# Tuning a nanobody against a HicB family antitoxin

The target was a bacterial HicB family antitoxin from a type II toxin-antitoxin system, or possibly one domain of it: MATRKIDISYSESGHGWVARVTTTAPRKTSHVVRVSRAELERYGGGDVHELLRRSFEFLLDREANTSILPEFDLGTIERYFPEYRAAMKRS

The starting binder was a nanobody of 120 residues: QVQLQESGGGLVQPGGSLRLSCAASGFTLSGVLLSWVRQAPGEGREWVSSIYPRSGKKYYADSVKGRFTIARDNVKNTLYLLMDSLKSDDTAVYYCARHTREGGLPSVSWGQGTQVTVSS

Co-folded model of the target and the binder:
């Protein structure tokens, strides 16, 4: 089974984190994602890296990486995908 | 004029079955993300199931997985929710919803809802 490659780097920034997420299929794309502390709590808490990884697995299951916005707040996913919060709170 | 009209709700005993329908007009079902969402009295809306454009990939909330089936009939332009093994916790108003991107922004169109009541 081919593994989707999701590379994440992030840094703490004021009230949350700013991440750069790079994906490779169908072609290489890069995305800037902002995560607030409130968003981290809303989507299950815990490790922000793991939340970002699961979020991009969620997105890539549903759309091509070229359809993912180049820059967005993490909570934007829920506005486009009604099942997002449920998916993130599941273990 | 995008319109969604739910039907098929009613009173049913625990363990029973219902089929909800969502008749759509003003758009083609296969091109958009569609969902069922429910709201029990005094509670917020709870996502139930989604079906994705083109691929037809289907997703279900854990609370309904294995009991409910979402289906799309492109000829009748109608979305369905087949509900089996109904429980009292499934009592709610059920809405179908259309999720699109208008100028890149999320846009949601809702039906008026259909009541499902599960009681002994």

In the starting model, the site centred on target Y80, F81 and P82, a patch of rings bordered by the charged R62, E63, R79, E83 and R90. The nanobody met it with its three binding loops, CDR1, CDR2 and CDR3, and part of its framework. Positions are numbered sequentially along each chain, not by an antibody scheme.

All structures and outcomes here were computed predictions, and none was tested in the laboratory. Each round mutated the best design so far and was judged against it.

## The loops around target Y80 and P82

Round 1 changed S to T at position 35 in CDR1 and R to A at position 101 in CDR3. The variant was predicted to bind more weakly. Binder position 35 only grazed target P82 with either side chain. Binder A101 still rested against target Y80 but lacked the arginine's salt bridge to target E63. That lost charge pair was a plausible cause, and new contacts from binder K57 and Y59 to target D61 did not compensate.

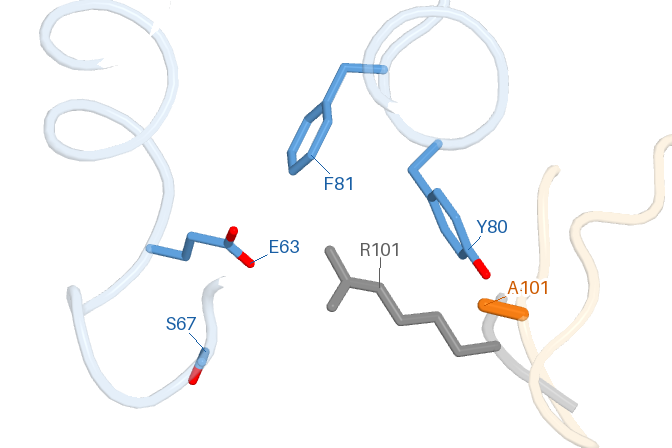
R to A at position 101, with the old side chain gray, the new one orange, and target E63, S67, Y80 and F81 blue. Here and below, any dashes link polar atoms that lie close in one sampled model; the text follows the consensus of the predictions, so the two can differ.

Round 2 made two CDR3 mutations, H to M at position 99 and P to K at position 106, and predicted binding was greatly reduced. Binder H99 had lain against target P82, and binder P106 against target R79 and Y80. The variant could not be placed reliably, so its contacts were unknown. A lysine beside target R79 might have been repelled.

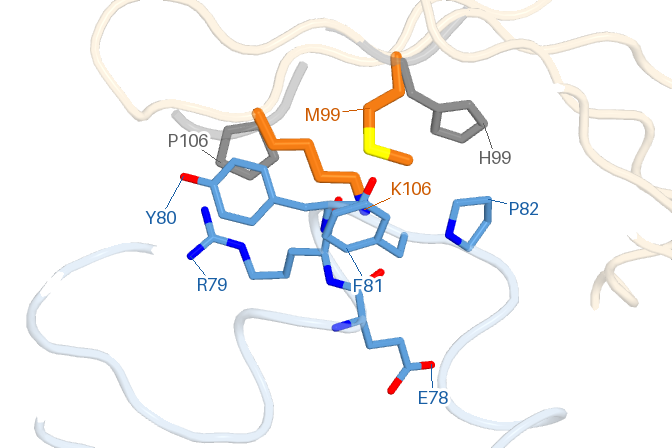
H to M at position 99 and P to K at position 106, overlaid on the earlier pose near target R79, Y80 and P82.

In round 3, K to S at position 57 in CDR2 came with G to Y at position 104 in CDR3. Predicted affinity was lower. Binder position 57 lost a marginal contact with target D61. The new tyrosine kept the backbone hydrogen bond to target Y80 and reached target L69 and P70, while binder R101 gained a hydrogen bond to the backbone of target S67. These mostly added contacts did not explain the decline.

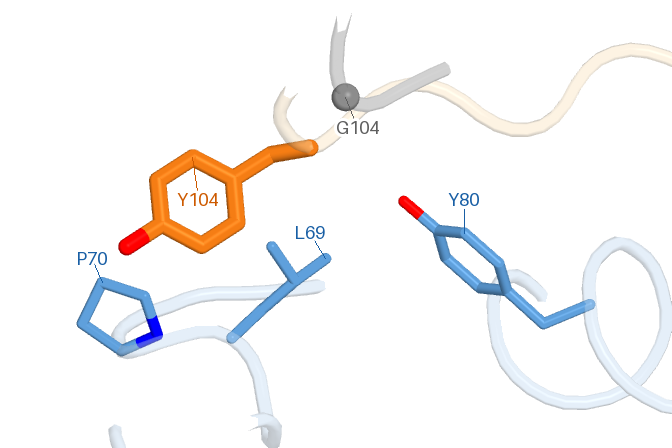
G to Y at position 104, with target L69, P70 and Y80.

Round 4 combined L to Y at position 33 in CDR1 with P to M at position 106, and the pair was predicted to bind far worse. Binder L33 had touched target P82, while the binder's proline had met target R79 and Y80. No dependable arrangement emerged afterward. Both replacements were larger, so crowding was possible at either position.

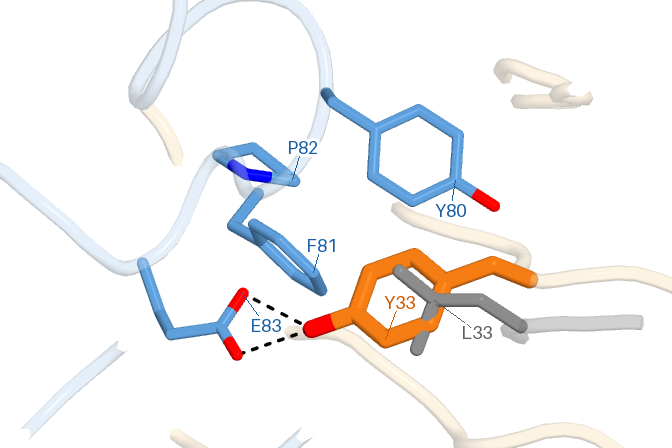
L to Y at position 33, beside target Y80, F81, P82 and E83.

## CDR2 at target R62, and CDR3 at target R79

Round 5 changed only Y to W at position 52 in CDR2, which was predicted to destabilize the complex severely. Binder Y52 had hydrogen-bonded to target R62 and E83 and nestled against both, as well as target F81. With tryptophan, the model found no convincing fit. The larger ring lacks tyrosine's hydroxyl, which suggested that aromatic character alone was not enough here.

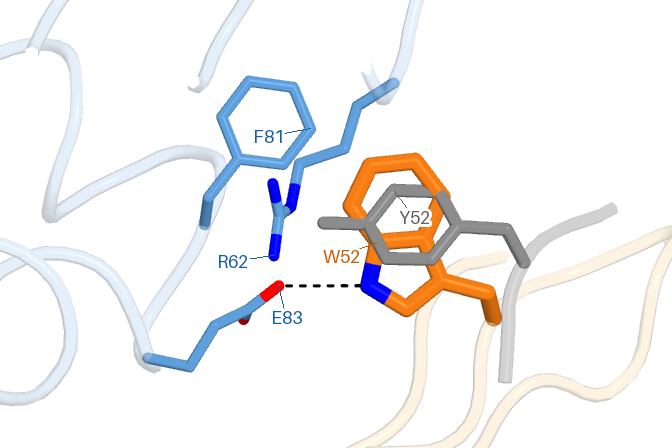
Y to W at position 52, among target R62, F81 and E83.

Round 6 changed P to V at position 106, and the variant was predicted to bind more tightly. Valine lay against target R79 and Y80, as proline had. Binder L33 and H99 gained contact with target Y80, although binder G104 lost its backbone hydrogen bond to that residue. Valine is compact and nonpolar but does not lock the backbone as proline does, so it may have let CDR3 settle differently. This became the best design so far.

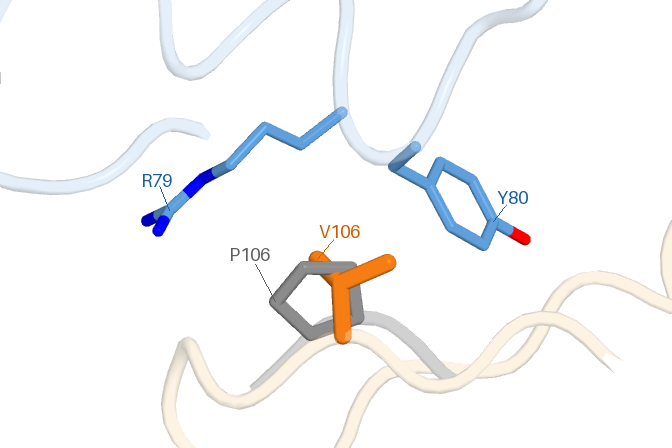
P to V at position 106, with target R79 and Y80.

## The binder's face across from target R79 to E83

Round 7 introduced S to Y at position 35, and predicted affinity was much lower. Tyrosine pressed against target P82, which serine had only brushed. Binder L33 shifted from target Y80 to P82, binder H99 left target P82, and binder Y52 lost its hydrogen bond to target R62. New hydrogen bonds formed to target D61 and the backbone of R79, but the bulky ring appeared to have disturbed more useful contacts.

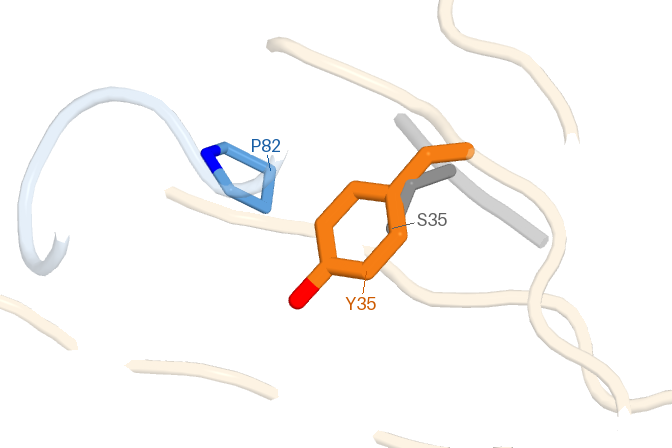
S to Y at position 35, next to target P82.

Round 8 paired S to I at position 35 with R to Y at position 101. Predicted binding fell sharply. Binder S35 had sat at the edge of target P82, while binder R101 had paired with target E63 and leaned on target Y80 and F81. The variant's placement was uncertain. Added bulk at 35, lost charge at 101, or both could have been responsible.

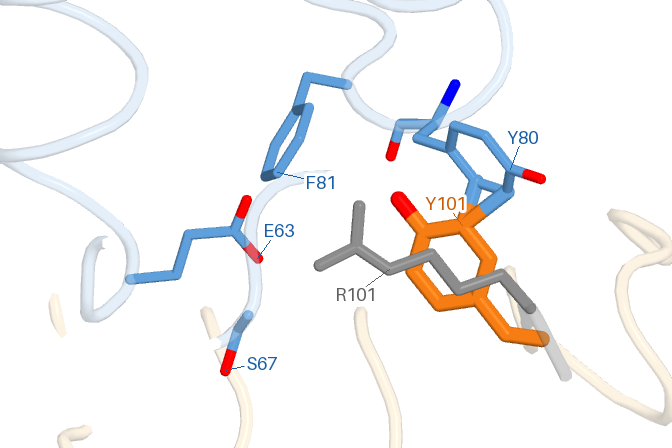
R to Y at position 101, with target E63, S67, Y80 and F81.

In round 9, H to W at position 99 accompanied R to Y at position 101, and the nanobody was predicted to bind much more weakly. Binder H99 had fitted against target Y80 and P82, where tryptophan may have been too large. Tyrosine again could not supply the salt bridge to target E63. No trustworthy complex was available to check either idea.

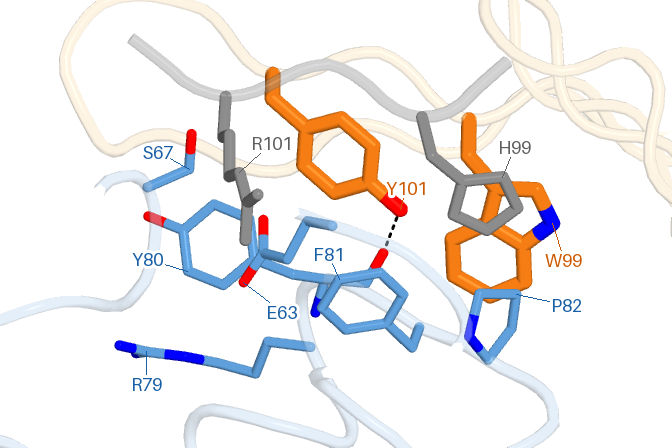
H to W at position 99 and R to Y at position 101, near target E63, Y80 and P82.

Round 10 changed V to Y at position 108 in CDR3 and greatly reduced predicted binding. The valine had made only slight contact with target R79, and the tyrosine variant had no well-defined binding position. Losing so faint a contact did not explain the result, though the ring may have disturbed the loop.

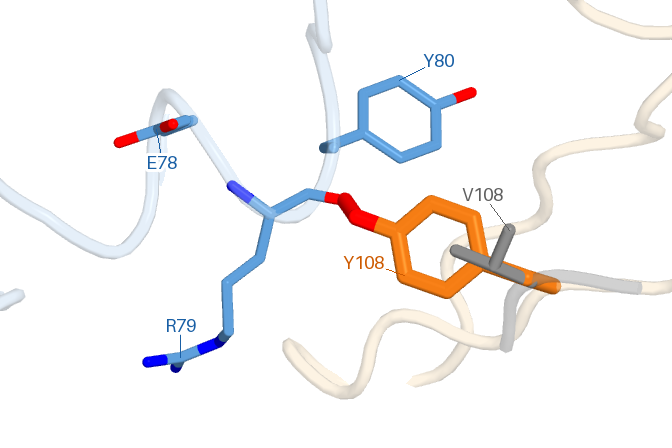
V to Y at position 108, beside target E78, R79 and Y80.

Round 11 brought together S to H at position 50 in CDR2 and H to F at position 99. They were predicted to destabilize the complex strongly. Binder S50 had hydrogen-bonded to target E83, and binder H99 had contacted target Y80 and P82. The new contacts could not be established. A ring might not have fitted at 50, and phenylalanine lacked histidine's polar nitrogens at 99.

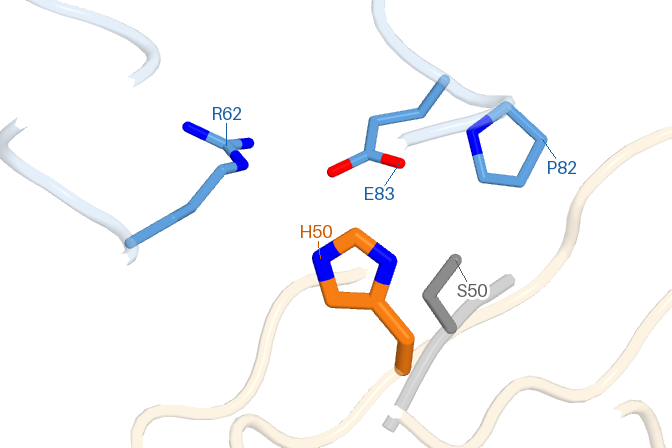
S to H at position 50, with target R62, P82 and E83.

## Target R62, E63 and the neighbouring rings

Round 12 made the single mutation R to S at position 101, and predicted affinity was far lower. The arginine had bridged to target E63 and covered target Y80 and F81, whereas the serine variant found no clear seat. This suggested a need for length and positive charge. The contacts did not explain why the alanine variant in round 1, on a different background, had suffered less.

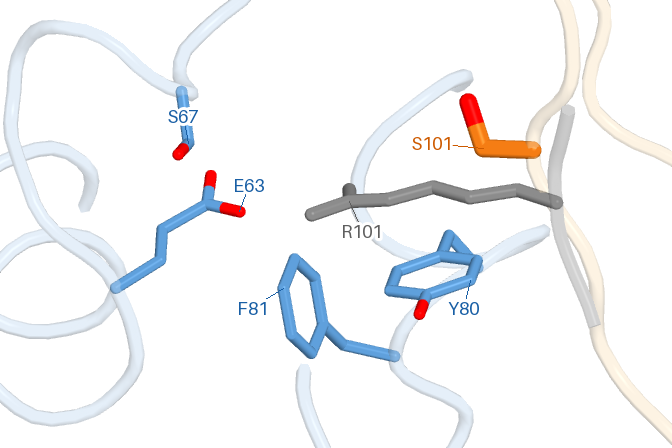
R to S at position 101, near target E63, S67, Y80 and F81.

Round 13 changed S to F at position 35 and Y to H at position 59 in CDR2. The result was predicted to bind far worse. Binder S35 had skimmed target P82, and binder Y59 had lain against target R62, but the new interface could not be modelled with confidence. Phenylalanine may have crowded position 35, as tyrosine seemed to, although the smaller ring at 59 could also have contributed.

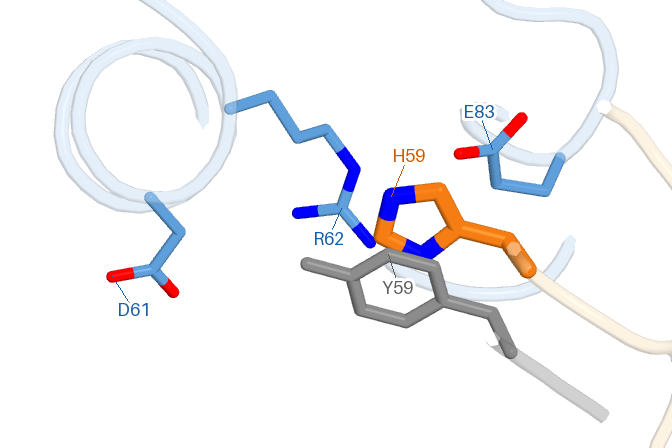
Y to H at position 59, with target D61, R62 and E83.

With L to V at position 33 and Y to I at position 52, round 14 showed a large drop in predicted binding. Binder L33 had reached target Y80, and valine was shorter. Isoleucine could not reproduce the tyrosine's hydrogen bonds to target R62 and E83. Either loss might have mattered, and the variant's orientation remained unresolved.

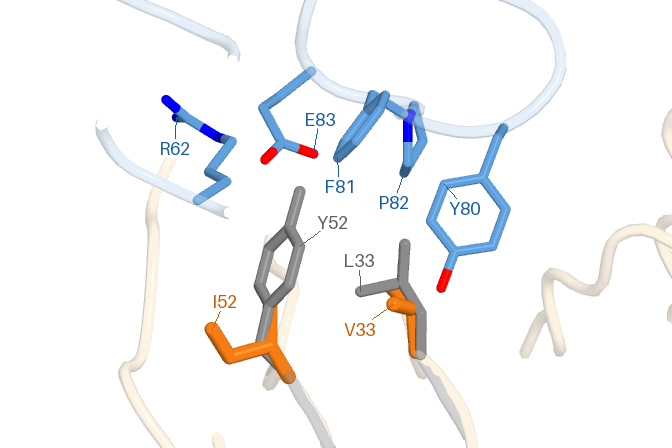
L to V at position 33 and Y to I at position 52, overlaid on the earlier pose with target R62, Y80, F81 and E83.

Round 15 changed R to K at position 101, and predicted affinity was higher. Lysine kept the salt bridge to target E63 and the contact with target Y80, exchanged target F81 for L69, and hydrogen-bonded to the backbone of target S67. Binder L33 gained target F81 and P82, and binder H99 bonded to the backbone of target R79, while binder D62 lost its packing against target R90. The more compact charged tip may have suited this space. K101 joined V106 in the best design so far.

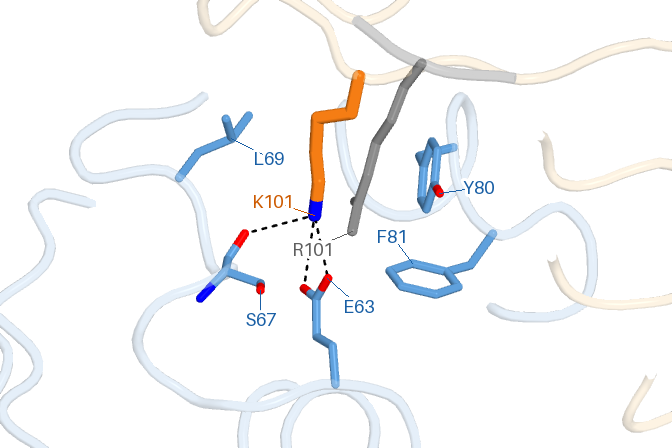
R to K at position 101, among target E63, S67, L69, Y80 and F81.

Round 16 combined L to M at position 33 with S to L at position 50, and the design was predicted to bind much more weakly. Methionine retained target Y80 and F81 but lost P82. Binder L50 touched target P82 and E83 without the serine's hydrogen bond. Binder W47 lost target A86, while the Y52 hydrogen bond and Y59 contact to target R62 disappeared. Nonpolar bulk beside target E83 may have displaced CDR2, but neither mutation was tested alone.

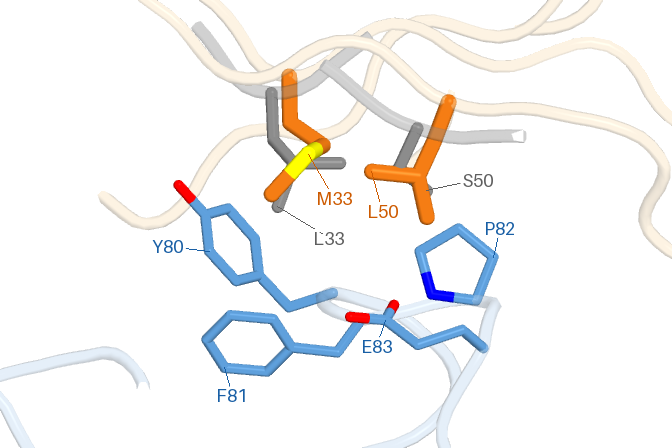
L to M at position 33 and S to L at position 50, with target Y80, F81, P82 and E83.

Round 17 changed S to G at position 50 and K to F at position 101. Predicted binding was greatly reduced, and no reliable complex emerged. Glycine removed the hydroxyl that had met target E83. Phenylalanine could make neither of the lysine's polar links to target E63 and S67. The result fitted a preference for positive charge at 101 without isolating it.

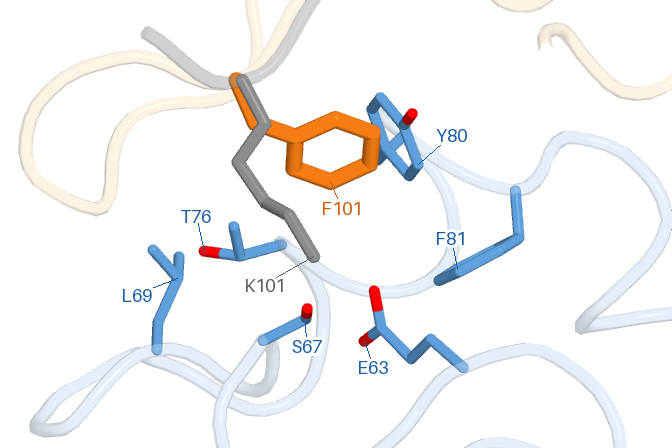
K to F at position 101, overlaid on the earlier pose near target E63, S67, L69 and Y80.

## The rim beside target R79 and Y80

Round 18 made two CDR3 mutations, T to V at position 100 and L to D at position 105, and predicted binding improved. Binder position 100 only grazed target Y80, before and after. Binder L105 had lacked a lasting contact, whereas D105 formed a salt bridge with target R79. Meanwhile, binder L33 lost target P82, binder K101 lost target L69, and binder S50 lost its hydrogen bond to target E83. The new charge pair was a plausible benefit, but the gain belonged to the two mutations together, and both were carried forward.

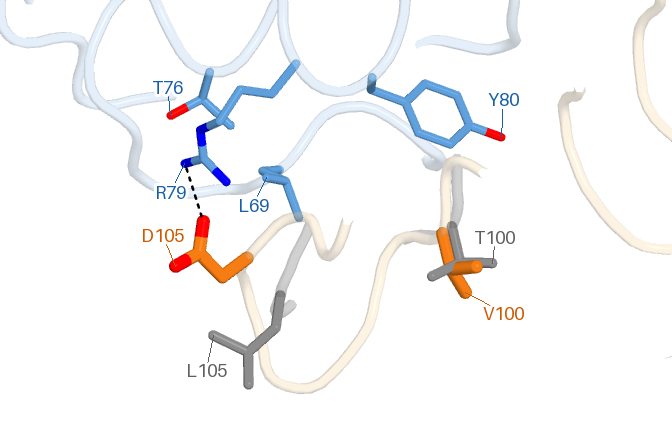
T to V at position 100 and L to D at position 105, with target L69, T76, R79 and Y80.

Round 19 changed P to D at position 53 in CDR2, and the variant was predicted to bind worse. Proline had scarcely reached target Y80, and aspartate made no persistent contact. That difference explained little, though proline's rigidity may have supported the neighbouring binder Y52.

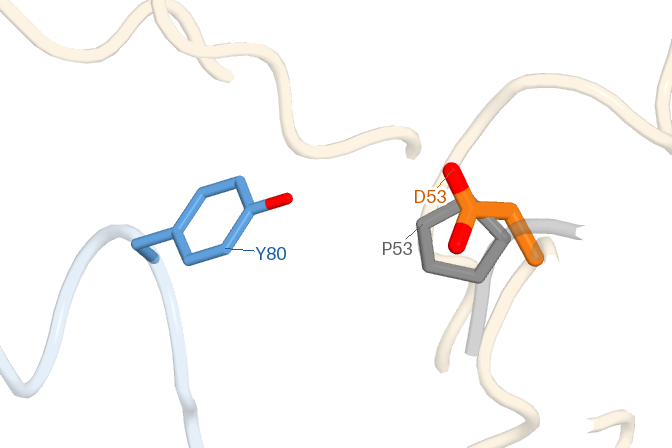
P to D at position 53, with target Y80.

## The interface as a whole

The best design overall came from round 18 and was predicted to bind far better than the start, with a confidently modelled interface. It carried T to V at position 100, R to K at position 101, L to D at position 105 and P to V at position 106, all in CDR3.

Its sequence was: QVQLQESGGGLVQPGGSLRLSCAASGFTLSGVLLSWVRQAPGEGREWVSSIYPRSGKKYYADSVKGRFTIARDNVKNTLYLLMDSLKSDDTAVYYCARHVKEGGDVSVSWGQGTQVTVSS

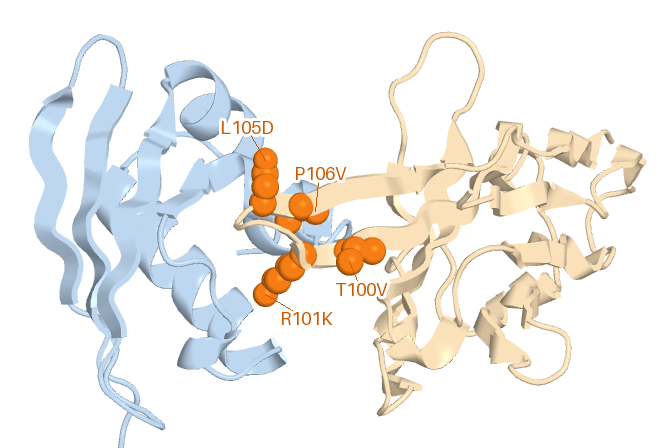
The final complex, with the target pale blue, the binder pale orange, and side chains that differ from the start as orange spheres.

The predictions favored a binder that covered target Y80, F81 and P82 with moderately sized side chains, namely L33, H99 and V106, supported by framework W47. They also favored keeping binder Y52, whose ring and hydroxyl engaged target R62, F81 and E83, with binder Y59 alongside.

Around that centre, they favored complementary charges: binder K101 opposite target E63, and binder D105, introduced with V100, opposite target R79. Binder D62 paired with target R90 but was never varied.

The predictions disfavored uncharged residues at binder position 101, tyrosine at 35 or 108, tryptophan at 52 and aspartate at 53. Larger residues at 50 and 99 also fared poorly, though only in paired mutations. On this target, added bulk was generally predicted to weaken binding, even when it created new contacts.